Engineer: A phenylalanine, right after an aspartate and a lysine, marks a site on the DUF4258 domain-containing protein from a Thermoprotei archaeon. Our binder is a nanobody, numbered sequentially along its chain.

The target is: MRIIYSLHALERMRQRGIDKKLVTLCIQDSDKSEEIEGVYRCIKKIDNKVIITIYKQENDKFIVITAYLSSRLHKYLG

The starting binder is: QVQLVETGGGLVQAGGSLRLSCAASGRTFRINGMAWFRQAPGTEREFVALILWDGSTNYADSVKGRFVISRDNDKNMAYLQMNSLKSEDTAIYYCGASRLPSSKLIRSGSGIAYWGQGTQVTVSS

A model of the two together, with the target as the first chain:
């Protein structure tokens, strides 16, 4: 799997303390995923929070647009 | 859309081997995950094996060590080598394809976007 990060994504991840391993886990082992016109929102529960990753797929690349954490489990997992 | 065609099913004696093939055709987008599921009469469809684009694999406990999944990304093919076959392996085998890279969602079946028609495997004593 090839994951590419936008400059925006890298800056947000640094500010939020999200490393690339968490993003990889979110994409590769999602608890929930949805797609709208080639843009994916994947959600993974980590401890008491969820990591949310917004990415798109182009051929063999996964381009991360942004990632964030939330404690609002019911909002994202139902 | 994507069409999946399974081949290689048939009748085989216990202890024997079969190789299933799954050909994907249609749209040119990347198929990140290919999987095999099976269903015996009176049961729910169950996961057998999956393989992602990068070659990583996952197997049901009941087939580990006996079955080997592989893929040819250039040909959009997946293969299931089934060795040491048992009567409880008798089922219709379905190929599934996913755009998602998530093994968990593929393994559960919820991430499978396309299914084949299935091929019968019958293992006799």
């Amino acid at each position: 799997m090839r994951i590419i990060y936008s400059l925006h994504a890298l800056e947000r991840m640094r500010q939020r303390g999200i490393d690339k391993k968490l993003v990889t886990l979110c994409i590769q082992d999602s608890d929930k995923s949805e797609e709208i016109e080639g843009v994916y929102r994947c959600i993974k529960k980590i401890d008491n929070k969820v990591i949310i990753t917004i990415y798109k797929q182009e051929n063999d690349k996964f381009i991360v647009i942004t990632a964030y954490l939330s404690s609002r489990l019911h909002k994202y997992l139902g | 859309q994507v069409q999946l065609v399974e081949t290689g099913g048939g009748l085989v004696q216990a202890g024997g081997s079969l190789r299933l093939s799954c050909a994907a055709s249609g749209r040119t987008f990347r198929i990140n995950g290919m999987a095999w599921f099976r269903q015996a009469p009176g049961t729910e469809r169950e996961f057998v094996a999956l393989i992602l684009w990068d070659g990583s694999t996952n197997y049901a406990d009941s087939v580990k060590g006996r079955f080997v999944i592989s893929r040819d990304n250039d040909k959009n093919m997946a293969y299931l080598q089934m060795n040491s076959l048992k009567s409880e392996d008798t089922a219709i085998y379905y190929c599934g394809a996913s755009r998602l890279p998530s093994s968990k969602l593929i393994r559960s079946g919820s991430g499978i976007a396309y299914w084949g028609q299935g091929t019968q495997v019958t293992v006799s004593s």

Analyst: All structures and binding effects here are computed, and none has been tested experimentally. The start has no reliable docked position. Each variant is compared with the reference, the best design so far.

Engineer: Does D54G, in the binder's CDR2, leave binding intact?

Analyst: No, it is predicted to impair binding. Glycine removes a carboxylate and frees the backbone, but neither version docks convincingly, so contacts cannot explain the loss.

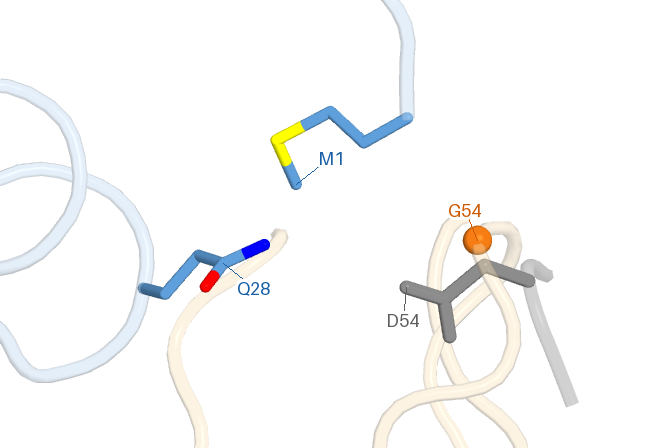
Binder substitution D54G near target M1 and Q28, with the old side chain gray, the new one orange and target residues blue. Only one of the repeated predictions is pictured each time, with dashes for its possible hydrogen bonds; only those that persist from model to model count as bonds in the text.

Engineer: I'm thinking about L100F in CDR3. Worth it?

Analyst: Probably, yes. A gain in binding is predicted. The binder now settles into a defined position, with F100 against target S33, E34 and Y40. A broad aromatic ring plausibly covers this strand surface better than leucine. This variant becomes the reference.

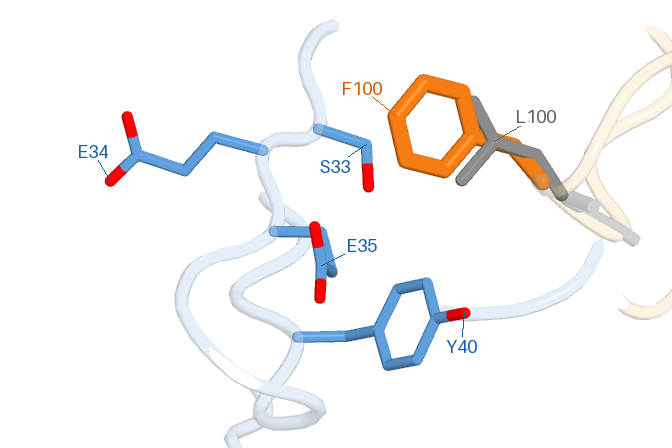
L100F beside target S33, E34, E35 and Y40.

Engineer: Is R30S, in CDR1, worth synthesizing for tighter binding?

Analyst: No, it is predicted to bind worse. Binder R30 lies against target Q57 and N59 and hydrogen-bonds to the N59 backbone. Serine keeps no stable contact, probably because it is too short.

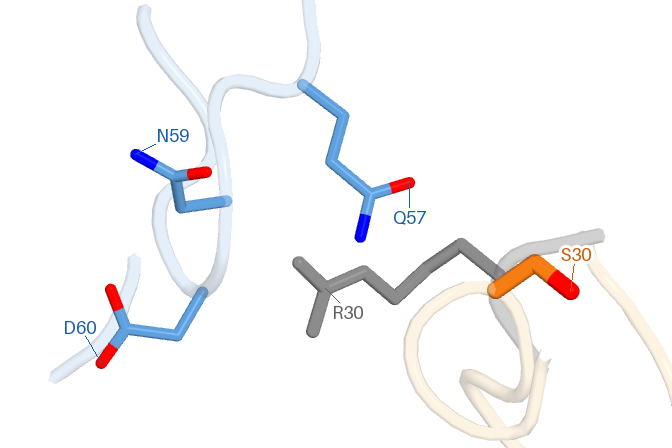
R30S with target Q57, N59 and D60.

Engineer: Would S102V in CDR3 make the binder lose grip?

Analyst: Yes, its predicted grip loosens sharply. Binder S102 nestles against target S30 and hydrogen-bonds to its backbone. Valine has a branched side chain with no hydroxyl, which may not suit that close polar fit, and the docking becomes unreliable.

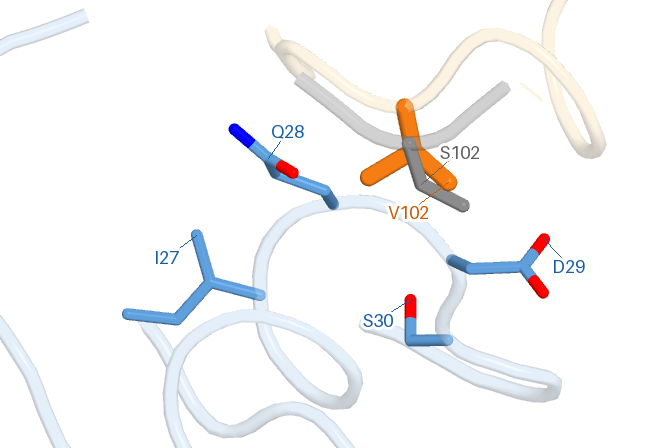
S102V near target I27, Q28, D29 and S30.

Engineer: Does R30H preserve binding?

Analyst: No, the models show it weakening. Histidine only grazes target Q57 and loses arginine's bond to the N59 backbone, suggesting too little reach. Binder P101 also loses contact with target M1.

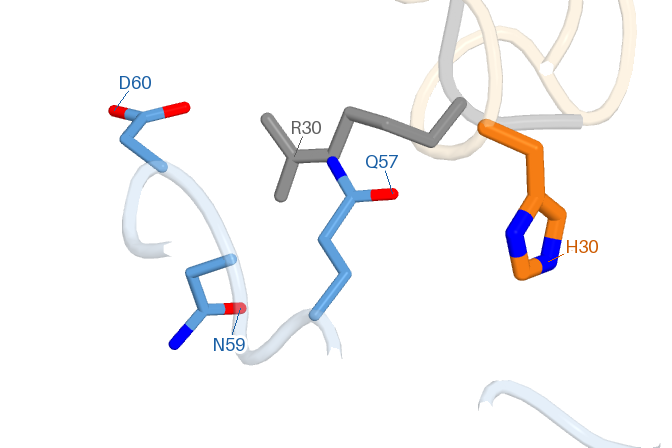
R30H alongside target Q57, N59 and D60.

Engineer: What about R99M in CDR3? Worth trying?

Analyst: Probably not; binding is predicted to fall steeply. Binder R99 forms a salt bridge with target E35. Methionine is long but neutral, so it cannot replace that pairing, and no dependable binding position remains.

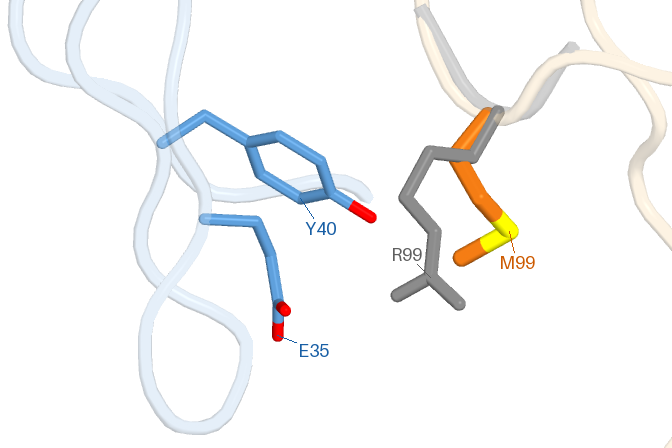
R99M next to target E35 and Y40.

Engineer: If I want tighter binding, should I make R30N?

Analyst: No, weaker binding is expected. Asparagine just brushes target Y40 and Q57, and the bond to the N59 backbone is gone. Being able to donate hydrogen bonds seems insufficient without arginine's length or charge.

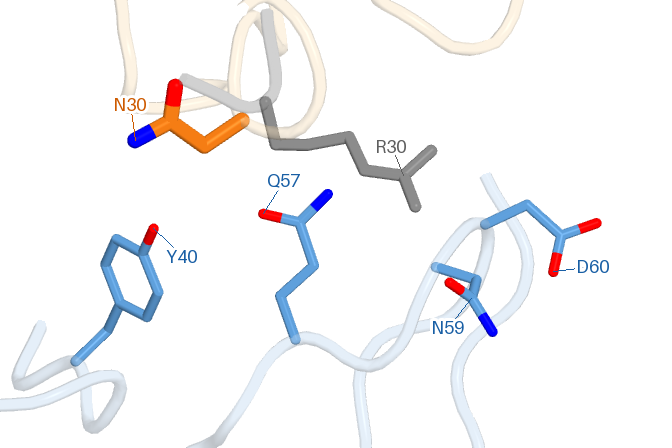
R30N among target Y40, Q57, N59 and D60.

Engineer: Would P101N in CDR3 loosen the hold on the target?

Analyst: Yes, by a lot, according to the prediction. Binder P101 rests on target M1 and F62, both nonpolar. With asparagine the placement is uncertain, perhaps because it gives up both that hydrophobic contact and proline's stiffening of the loop.

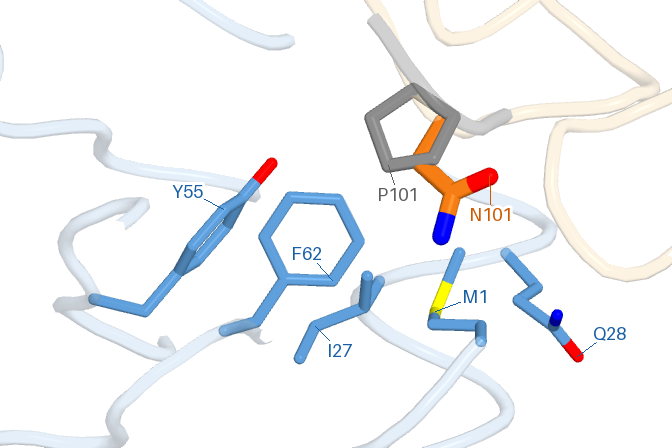
P101N, with the variant laid onto the earlier design's pose, near target M1, I27, Q28, Y55 and F62.

Engineer: Does binding survive S103R in CDR3?

Analyst: Yes, and it is predicted to improve. Binder S103 shares a backbone-to-backbone hydrogen bond with target Q28. Arginine keeps it and also lies against Q28, so the added contact is the likely benefit. The reference now carries L100F+S103R.

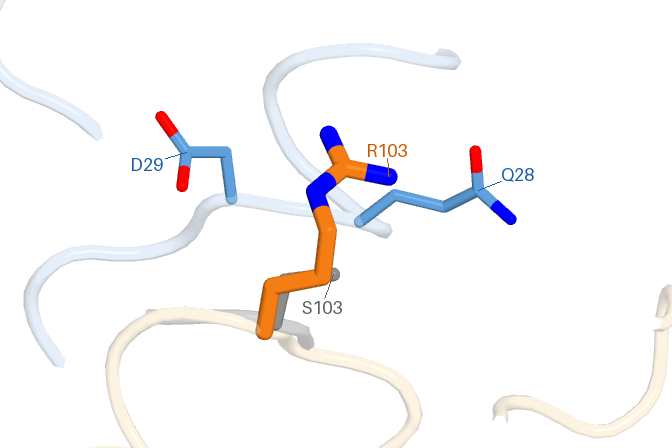
S103R beside target Q28 and D29.

Engineer: I'm considering R99F. Is it worthwhile?

Analyst: Probably not; a large drop in binding is predicted. The salt bridge to target E35 is lost, along with any clear docking. Methionine and phenylalanine both suggest that hydrophobic bulk cannot stand in for positive charge here.

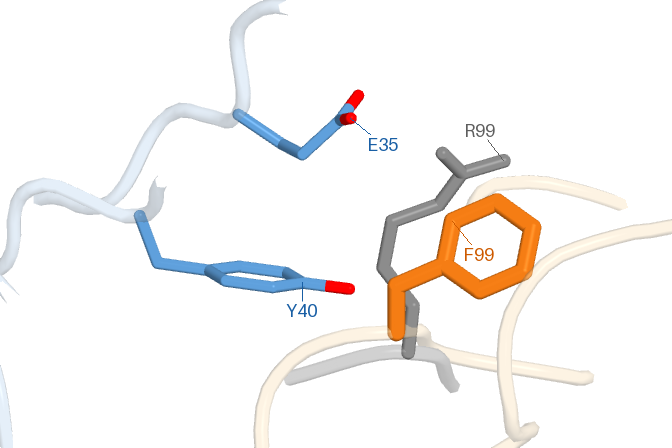
R99F with target E35 and Y40.

Engineer: Is the reversal F100L worth synthesizing on this reference?

Analyst: No, it is expected to bind far worse. Leucine still meets target S33 and Y40 but misses E34. Other contacts shift too: binder L52 leaves target Q28, and binder D54 loses both M1 and its hydrogen bond to Q28. Binder P101 gains target I27, and binder K104 forms a salt bridge with target D29, apparently without making up the loss.

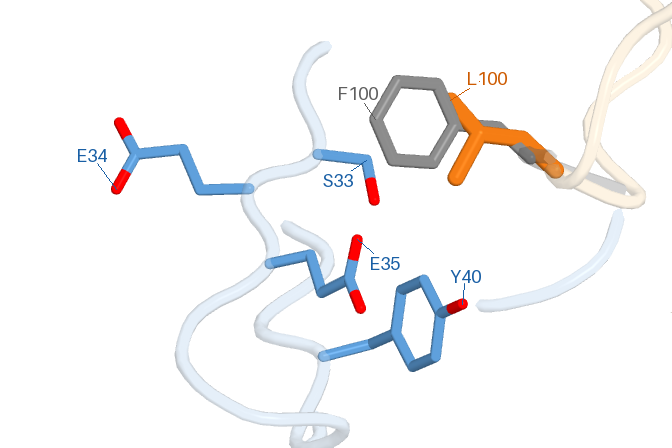
F100L against target S33, E34, E35 and Y40.

Engineer: With N32M in CDR1, would the grip slip?

Analyst: Yes, the modeled grip loosens. Binder N32 hydrogen-bonds to target Q57 and touches F62. Methionine lacks the amide for that bond and holds no lasting contact. Binder W53 picks up target Q28, which does not seem to compensate.

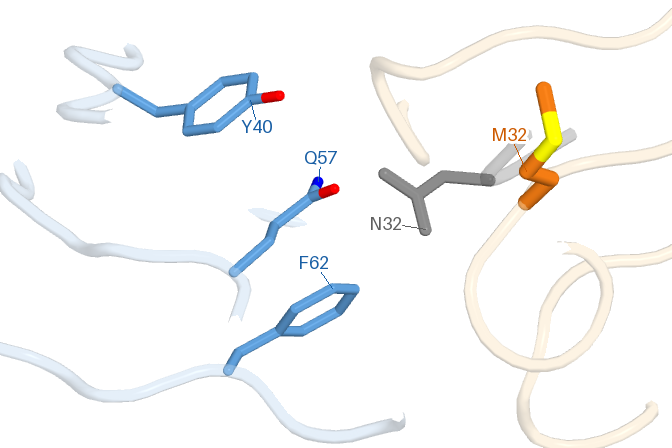
N32M near target Y40, Q57 and F62.

Engineer: Does F100M leave binding intact?

Analyst: No, it is predicted to impair it severely. Phenylalanine spans target S33, E34 and Y40, whereas methionine yields no trustworthy arrangement. Taken with leucine, this suggests that the flat ring matters beyond simple hydrophobicity.

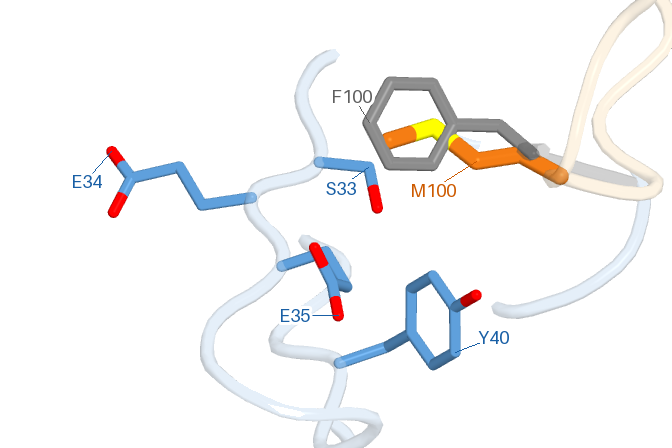
F100M by target S33, E34, E35 and Y40.

Engineer: How about R30Y? Worth it?

Analyst: Probably not; computed binding falls. Tyrosine contacts target G38, giving up arginine's contact with Q57 and bond to the N59 backbone. Binder F29 moves against both residues, with a backbone hydrogen bond to Q57. Even so, a large side chain alone does not appear to replace arginine.

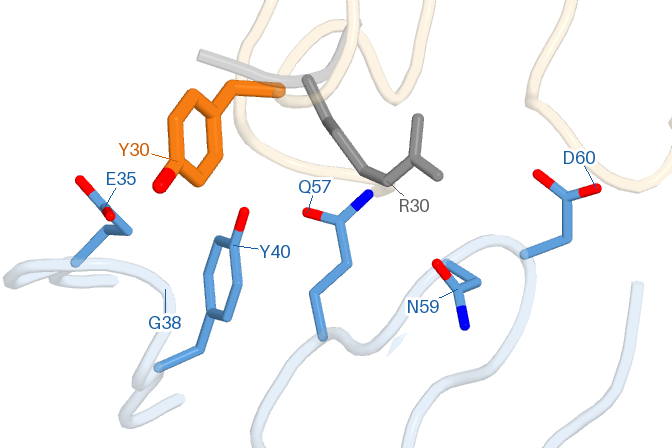
R30Y amid target E35, G38, Y40, Q57, N59 and D60.

Engineer: Is D54G worth making on the current reference?

Analyst: No, it is predicted to bind worse here too. This time the contacts suggest why: binder D54 touches target M1 and hydrogen-bonds to Q28. Glycine has no side chain for that bond and scarcely reaches M1.

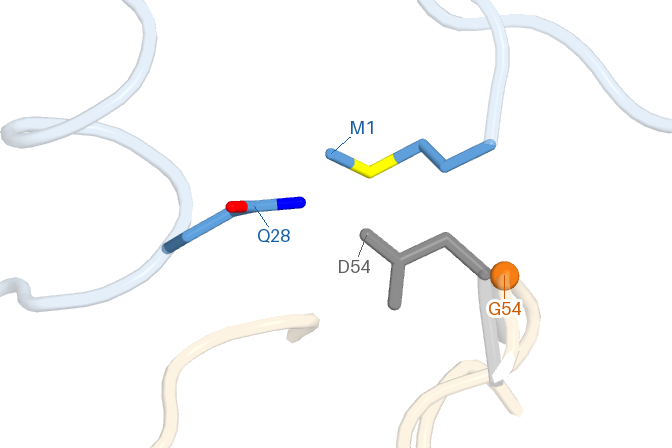
D54G with target M1 and Q28.

Engineer: If I31L were made in CDR1, would the binder lose grip?

Analyst: No, its predicted grip tightens greatly. Binder I31 has no consistent contact, but leucine sits against target Q57, D60, K61 and F62. It branches farther from the backbone than isoleucine, which may let it fit this patch.

Binder R30 also gains contact with target D60, and binder K104 forms a salt bridge with target D29. Meanwhile binder N32 loses Q57 and F62, and binder D54 loses M1, so the gain accompanies a wider rearrangement. The reference becomes I31L+L100F+S103R.

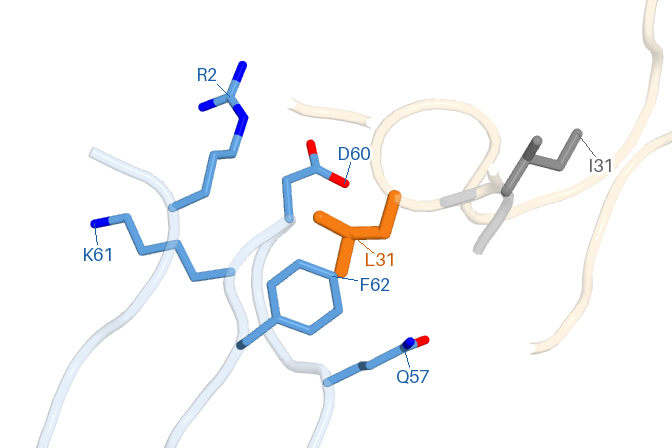
I31L, with the old binder laid onto the new pose, near target R2, Q57, D60, K61 and F62.

Engineer: Does S102R keep binding intact?

Analyst: No, a major loss is predicted. Binder S102 fits against target D29 and S30, bonding to the S30 backbone. Arginine leaves the docking unresolved, despite the acidic neighbor. Like valine, it is larger than serine and may crowd this spot.

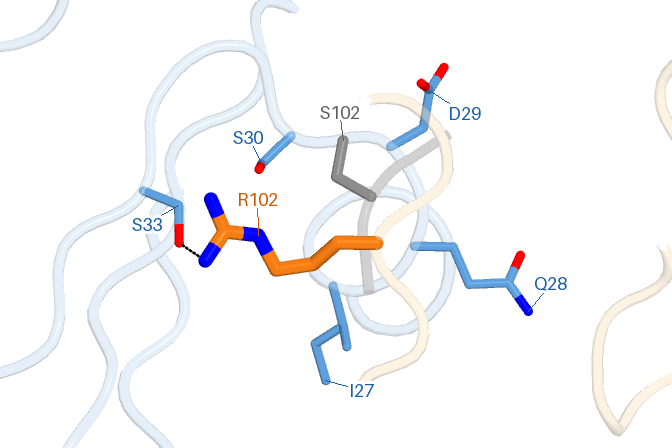
S102R near target I27, Q28, D29, S30 and S33.

Engineer: And F100L with L31 in place, is that worth it?

Analyst: Probably not; binding is predicted to fall, though less than before. Leucine again keeps target S33 and Y40 and loses E34. Binder R99 gains a backbone hydrogen bond to target Q57, but the ring is still preferred.

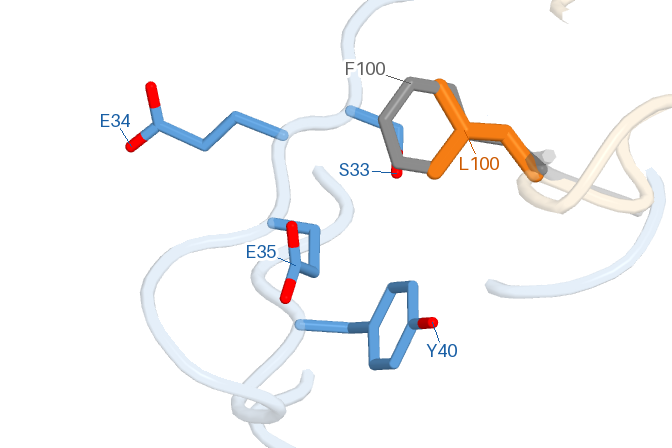
F100L beside target S33, E34, E35 and Y40.

Engineer: Is L105P in CDR3 worth synthesizing for a tighter binder?

Analyst: No, it is expected to bind much worse. Binder L105 leans on target K32 and S33, and with proline no credible complex emerges. Proline has less reach and restricts the backbone, and either could be responsible.

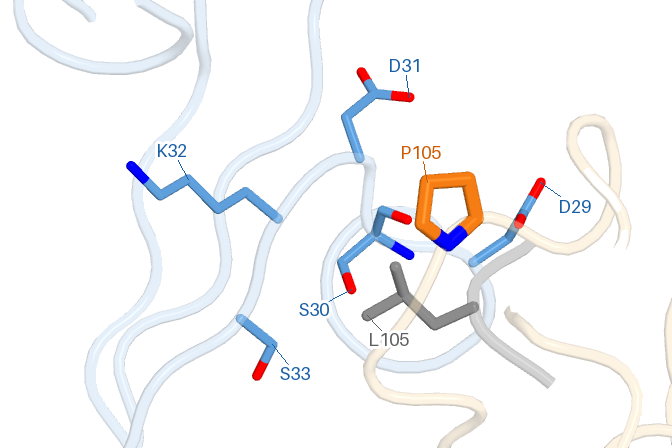
L105P alongside target D29, S30, D31, K32 and S33.

Engineer: Which design comes out best overall?

Analyst: I31L+L100F+S103R, with a confidently modeled interface and predicted binding far better than the start.

Its sequence is: QVQLVETGGGLVQAGGSLRLSCAASGRTFRLNGMAWFRQAPGTEREFVALILWDGSTNYADSVKGRFVISRDNDKNMAYLQMNSLKSEDTAIYYCGASRFPSRKLIRSGSGIAYWGQGTQVTVSS

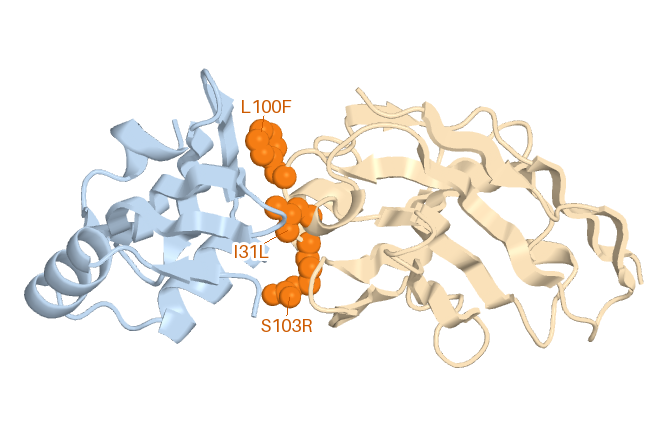
The final complex, with the target pale blue, the binder pale orange and side chains that differ from the start as orange spheres.

Engineer: So what does this target want from a binder?

Analyst: The predictions favor nonpolar contact at two patches. At target F62, that means leucine at binder position 31 and proline at 101, joined by binder W53, which is not varied. At target S33, E34 and Y40, it means an aromatic ring at 100, with binder L105 nearby on K32 and S33.

Along target Q28 to D31, they favor a small serine at 102, arginine at 103 and a hydrogen-bonding aspartate at 54. Binder K104, also not varied, pairs with target D29 and D31, though it sits near the like-charged K44.

Arginine is preferred at binder position 30, where it finally forms a salt bridge with target D60 despite the nearby target R2. Arginine at 99 and asparagine at 32 are also favored in earlier references, although their contacts are not evident in the final interface.

The predictions argue against neutral replacements for R30 or R99, larger side chains at 102, leucine or methionine at 100, methionine at 32, glycine at 54, asparagine at 101 and proline at 105.